Scientist: The target is a VRR-NUC domain-containing protein from a Caulobacteraceae bacterium, and the binder is an antibody Fv.

Target: MRREPLERTIVAKVMAQARSLGWWVMKTHGGSYGTVVGLPDVLAIKDGRAAWIEVKRPGCDPTRVQLHRQRELASFGCAVTTVTSAADARHFLESLQ

Starting design: VH: EVQLQQSGAELVKPGASVKISCKASGYTFTESPMNWVKQSRGKSLEWIGYIDPEDGDTNYNQRFKGKATLTVDKSSSTAYIQLNSLTSEDSAVYYCARNEGDSPSGLFYWGQGTSVTVSS VL: DIVMTQTTSSLSASLGDRVTISCRASQDIQLKVNWYQQKPDGTVKLLLYYTKLLHSGVPSRFSGSGSGTDYSLTISNLEPEDIATYYCQQFQYGRATFGGGTKLEIK

Here is the predicted structure of the unmutated complex.
Amino acid sequence: MRREPLERTIVAKVMAQARSLGWWVMKTHGGSYGTVVGLPDVLAIKDGRAAWIEVKRPGCDPTRVQLHRQRELASFGCAVTTVTSAADARHFLESLQ
Amino acid sequence: EVQLQQSGAELVKPGASVKISCKASGYTFTESPMNWVKQSRGKSLEWIGYIDPEDGDTNYNQRFKGKATLTVDKSSSTAYIQLNSLTSEDSAVYYCARNEGDSPSGLFYWGQGTSVTVSS
Amino acid sequence: DIVMTQTTSSLSASLGDRVTISCRASQDIQLKVNWYQQKPDGTVKLLLYYTKLLHSGVPSRFSGSGSGTDYSLTISNLEPEDIATYYCQQFQYGRATFGGGTKLEIK
């Protein structure tokens, strides 16, 4: 019996919440040809502001590479967070407006 | 209206156990995790853990593993915390508090607190 | 564990004043701070979540700000009902820790 939804299911719901708040969203594809390692799962853009959202199941922390990337993106002025649910992501995006 | 009604104050002896109840009303009990928070007299709030009423899954603050046990009774919409092997360090007010939906971003509703006094 | 520090443990102010209560995290918490009010009778209520979002029914004289490791709660136009202790709380990665609290007294 599954106790928690898969990360990719949470990612889809996060993207839907971001779109409902008027953000343009893109799912990233990490670890494949030509991509930057450790990118957060979702990029959301609104009014020229970039928000990067890492998705984890509850109780799971970002990896060292993911944390490094998040710090790097924040150093360029992006909003960055790690979320465990779509409601978590919705609250984060609301806090930027 | 969401309400969390806790059981009454407890005066107990060292080494005993106590079980505190938190009866929920005004919402679907299984929609949000139930959290427990400890406050010793004159001290800050300390998060104990939460239980997901849907499947009974728990997440404990490491400091309370072995001390606290969180359970639920879905049929009565009631959450419980049991505290074992009580010492004077366990004397505190204990609160239940729930999140909003599955978001961890706040404890939106709180019980009135239950005072536990452990005296020799 | 992420430690939340409220350096000011007690604060006294006059009715109508504006006060700011500070909270510092031991590491970047990415806006994941909540603020709670505890009345002298022990009643606890959420004021703000995710740094600056007001919980339903909270007066607009309460506001929050901050980023990274530094966060604050501002109360404008203090009223007698604001006598309370104020706690910050982080929720990074589904684990919660509270600050030590700041007790507000009105002269």

Where is the site?

Colleague: Mainly on the target's last helix, around D88, H91 and F92, the preceding strand at T82, and a loop carrying D61. Binder residues take H: or L: for heavy or light chain, numbered sequentially along each; target residues have no prefix. All structures here are modeled, so every binding effect is a prediction.

Scientist: Would you expect L:I29V/L:T51V to loosen the hold on the target?

Colleague: No, it is predicted to tighten it, making this the current lead. Neither position touches the target steadily, before or after, and H:S103 loses a hydrogen bond to H91, so the contacts don't explain the gain.

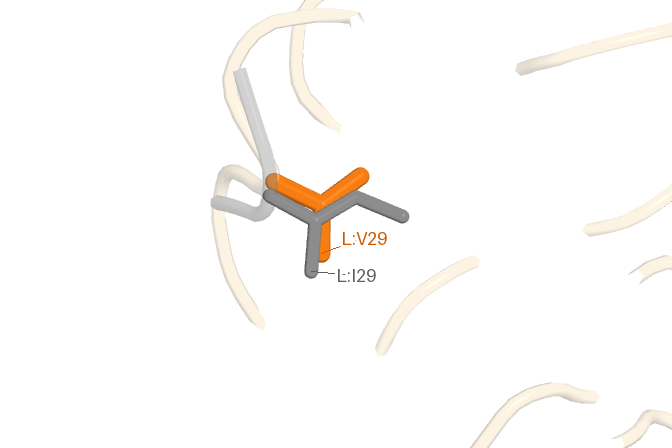
L:I29V has no target residue near enough to draw; close-ups show old side chains gray, new ones orange and target residues blue. Here and below, any dashes link polar atoms that lie close in one sampled model; the description keeps to bonds found in a majority of the models.

Scientist: Say whether H:P33A/H:P104L raises predicted binding.

Colleague: It does, and both changes carry forward. In CDR-H3, proline rested against D88, whereas leucine reaches P58. H:A33 now grazes M1, H:E54 packs against M1 and hydrogen-bonds to its backbone, and H:D52 forms a salt bridge with R3. Removing two rigid prolines may let the loops settle, though neither change is isolated.

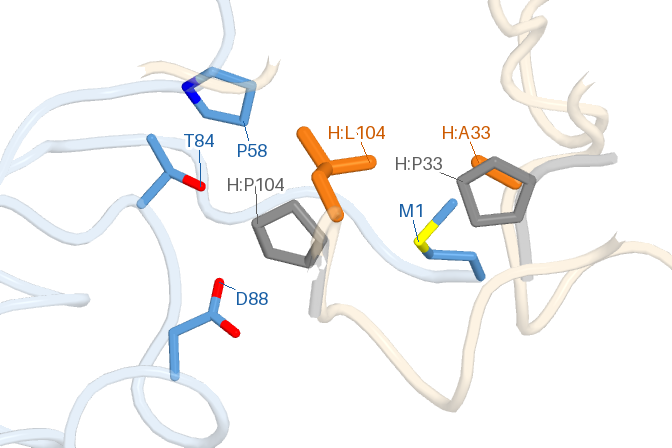
H:P33A/H:P104L with target M1, P58, T84 and D88.

Scientist: Does the H:S103H/H:S105K variant bind less well than the current lead?

Colleague: Yes, far less well in the prediction. Both serines hydrogen-bond to D88 in the current lead, while the variant has no reliable placement. Larger side chains may not fit there.

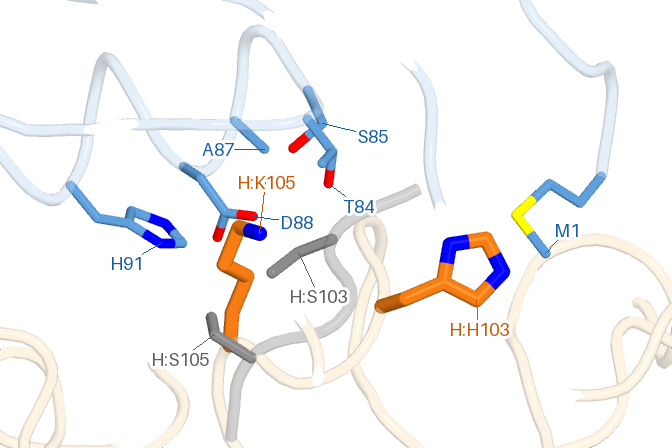
H:S103H/H:S105K laid onto the earlier design's pose, near target A87, D88 and H91.

Scientist: Would you expect H:S32Y/H:D52V to loosen the hold?

Colleague: Yes, the modeled hold loosens greatly. H:Y32 only brushes M1, as serine did. H:V52 packs against M1 but cannot pair with R3, and H:E54 lets go of M1. The added packing seems a poor trade for those polar contacts.

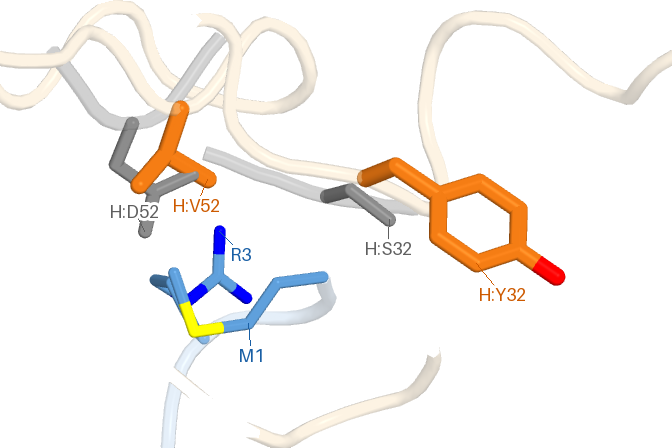
H:S32Y/H:D52V with target M1 and R3.

Scientist: Say whether H:L104P/L:L53I raises binding.

Colleague: It doesn't; predicted binding falls sharply. The restored proline leaves P58 for D88, and the H:D52 salt bridge and H:E54's contacts with M1 vanish. L:I53 keeps H91 but loses leucine's contact with E94. Either change could be responsible.

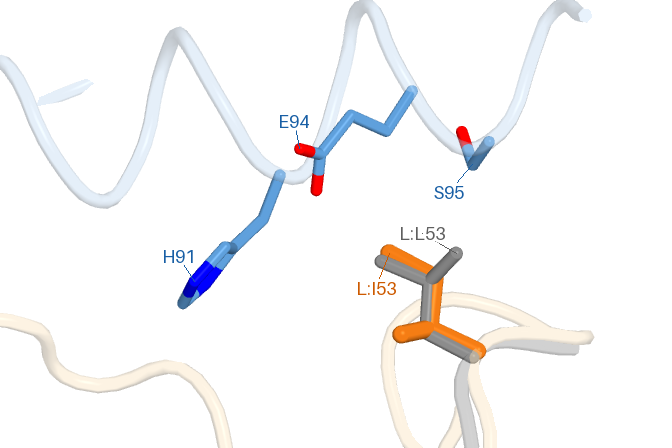
L:L53I with target H91, E94 and S95.

Scientist: Does H:D55Y/L:Y50L bind less well than the current lead?

Colleague: Yes, it is computed to be much weaker. L:Y50 hydrogen-bonds to D88 and lies against D88, H91 and F92; leucine, lacking ring and hydroxyl, keeps only H91. That probably outweighs H:Y55's new packing against R3.

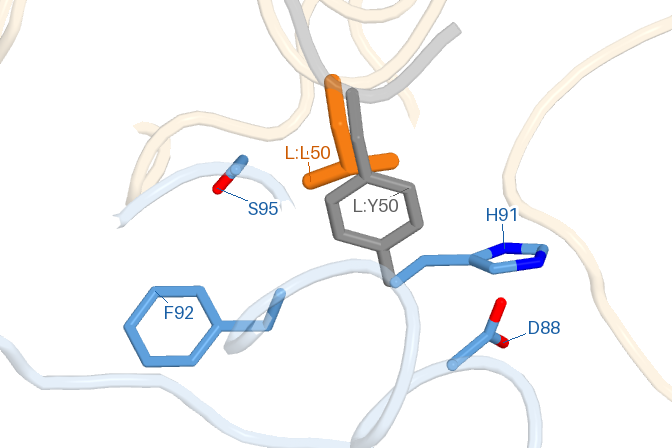
L:Y50L with target D88, H91, F92 and S95.

Scientist: Would you expect L:K32Q/L:R95P to loosen the hold?

Colleague: Yes, the predicted loss is large, with no dependable pose. L:K32 donated a hydrogen bond to the T82 backbone, and L:R95 paired with D61. Both positive charges go together, so their shares are unclear.

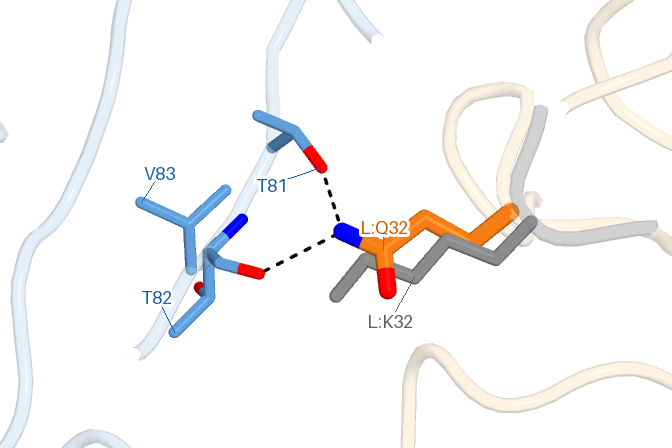
L:K32Q with target T81, T82 and V83.

Scientist: Say whether H:D102T/H:S103T raises binding.

Colleague: It doesn't; it lowers it in the model. H:T102 gains a backbone hydrogen bond to S85, and H:T103 keeps the bond to D88 while adding contact with H91. But H:S105 and L:Y50 lose their bonds to D88, suggesting that even modest changes disturb this network.

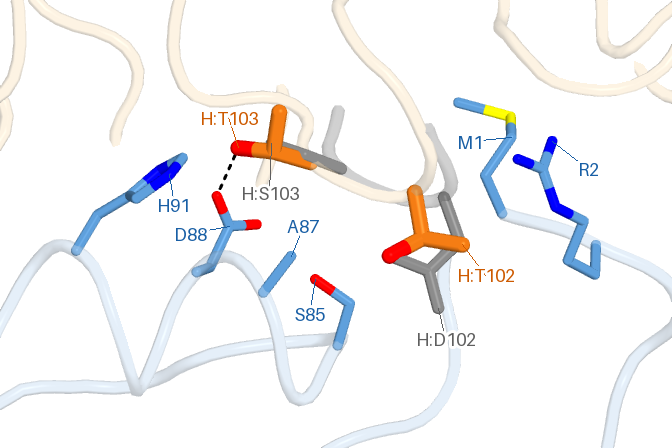
H:D102T/H:S103T with target S85, A87, D88 and H91.

Scientist: Does H:E54R/H:S103Y bind less well than the current lead?

Colleague: Yes, far less well, as modeled. Glutamate held M1 and serine held D88, but neither replacement finds a steady partner. The H:D52 salt bridge and H:S105's bond to D88 also go. Charge reversal near R3 and bulk beside D88 are both plausible causes.

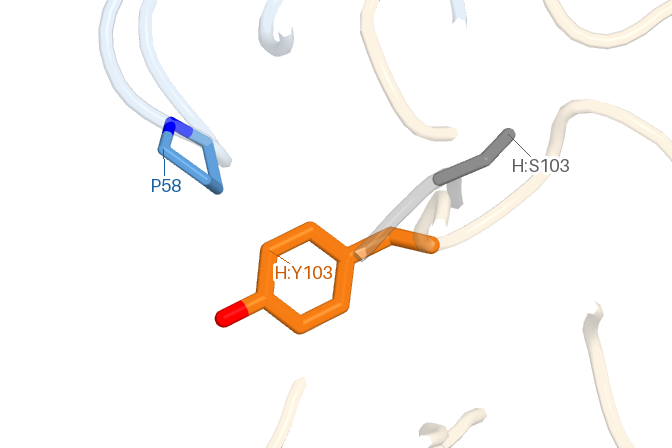
H:S103Y near target P58, with the old binder laid onto the new pose.

Scientist: Would you expect H:D52E/L:L31I to loosen the hold?

Colleague: Yes, it is expected to loosen. The longer acid at H:52 loses R3 and sits near the like-charged E4. L:L31 covered F92 and L96, while isoleucine, branching nearer the backbone, reaches only F92. L:Y50 also loses its bond to D88.

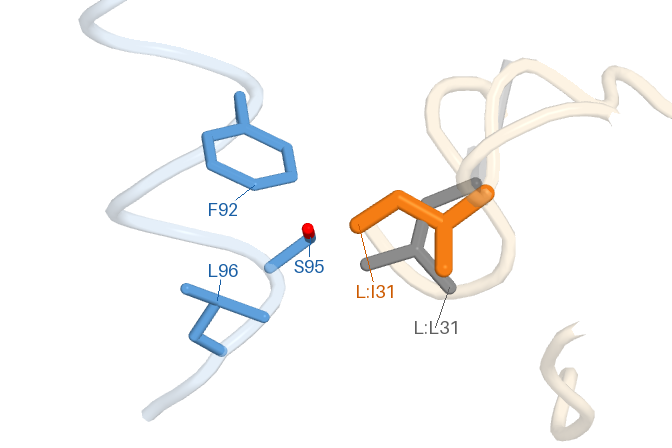
L:L31I with target F92, S95 and L96.

Scientist: Say whether H:S103T/L:Y50D raises binding.

Colleague: It doesn't; predicted binding drops steeply, and no convincing pose emerges. Both original residues hydrogen-bonded to D88. Threonine managed that earlier, so suspicion falls on aspartate, which removes the ring from H91 and F92 and would bring negative charge toward D88.

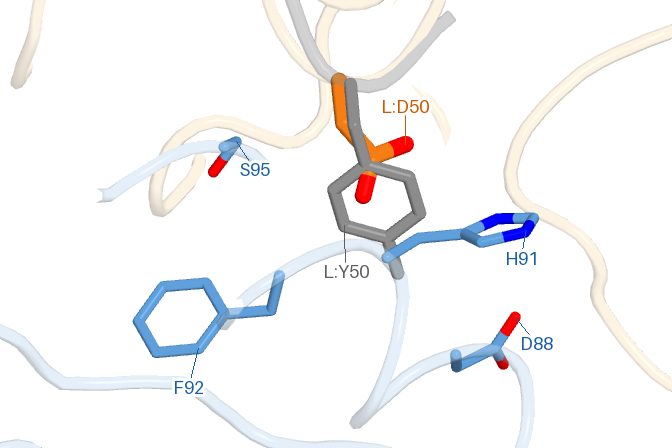
L:Y50D with target D88, H91, F92 and S95.

Scientist: Does H:D57E/L:F91S bind less well than the current lead?

Colleague: No, it is predicted to bind better and becomes the current lead. Neither position has steady target contact, old or new, so the effect is presumably indirect. Backbone hydrogen bonds appear from H:L104 to D88 and from L:Y50 to S95, while H:E54 releases M1 and H:S105 loses its bond to D88.

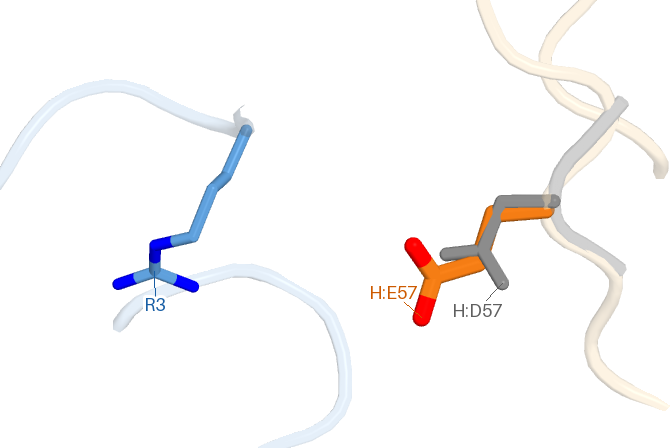
H:D57E with target R3.

Scientist: Would you expect H:D52E/H:D55E to loosen the hold?

Colleague: No, the computed hold is about unchanged, and the current lead stays. Neither aspartate has a steady partner in it, so H:52 no longer has a salt bridge to lose. H:E55 packs against R3, perhaps offsetting H:E52's closeness to E4.

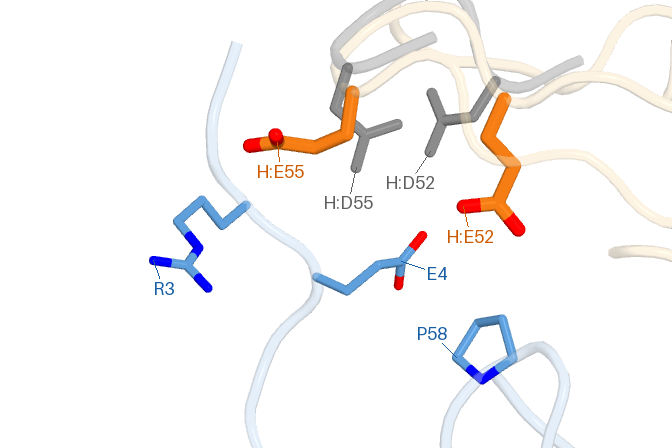
H:D52E/H:D55E with target R3, E4 and P58.

Scientist: Say whether H:S105D/L:L31A raises binding.

Colleague: It doesn't; modeled binding is much lower. H:D105 puts negative charge beside D88, which serine only skimmed, and L:A31 loses leucine's contacts with F92 and L96. The pose shifts, and although some new contacts form, H:L104 and L:Y50 lose their bonds to D88.

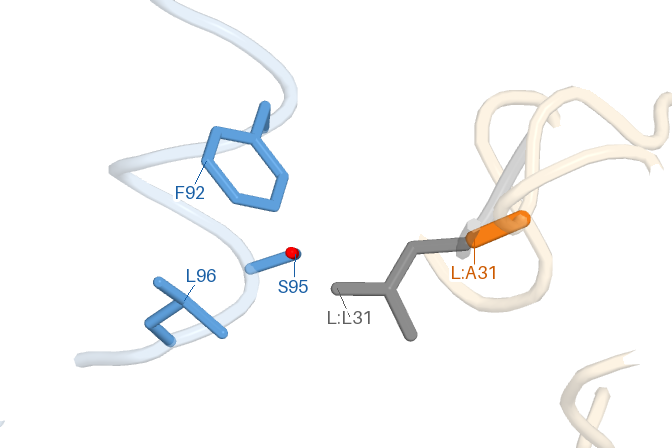
L:L31A with target F92, S95 and L96.

Scientist: Does H:D102N/H:S105V bind less well than the current lead?

Colleague: Yes, less well by prediction. H:N102 rests against M1 where aspartate met S85, and H:V105 only skims D88, as serine did. H:L104 loses its backbone bond to D88, which may account for the decline.

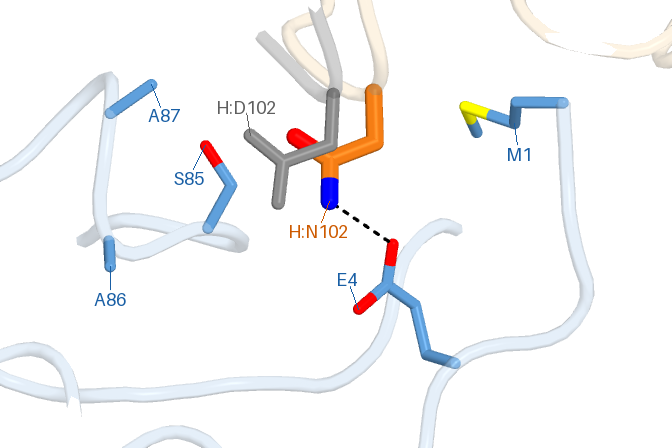
H:D102N with target M1, E4, S85, A86 and A87.

Scientist: Which design comes out best overall?

Colleague: The one combining H:P33A/H:D57E/H:P104L with L:I29V/L:T51V/L:F91S. It has a confidently modeled interface and is predicted to bind far better than the start.

Final design: VH: EVQLQQSGAELVKPGASVKISCKASGYTFTESAMNWVKQSRGKSLEWIGYIDPEDGETNYNQRFKGKATLTVDKSSSTAYIQLNSLTSEDSAVYYCARNEGDSLSGLFYWGQGTSVTVSS VL: DIVMTQTTSSLSASLGDRVTISCRASQDVQLKVNWYQQKPDGTVKLLLYYVKLLHSGVPSRFSGSGSGTDYSLTISNLEPEDIATYYCQQSQYGRATFGGGTKLEIK

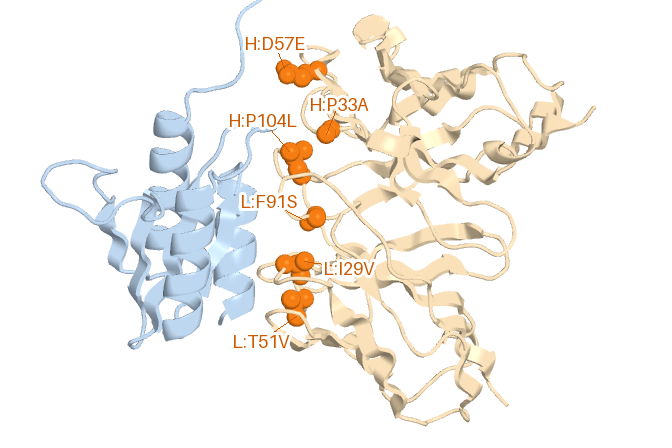
The final complex, target pale blue and binder pale orange, with side chains that differ from the start as orange spheres.

Scientist: So what does this target want from a binder?

Colleague: The predictions favor hydrogen-bond donors around D88: a small serine at H:103, the backbone of H:L104, whose side chain covers P58, and tyrosine at L:50, whose ring meets H91 and F92. They favor leucines along the helix, L:L31 against F92 and L96, and L:L53 against H91 and E94. L:Q30 and L:K32 bond to the T82 backbone, L:Y93 packs against D61, P62 and T82, and L:R95 supplies positive charge for D61. Contacts with M1 and R3 appear more dispensable.

Since the changes come in pairs, individual blame is inferred. The predictions argue against acids near D88, bulk at H:103 or H:105, proline at H:104, shrinking L:31 or L:50, and stripping the positive charges from L:32 and L:95.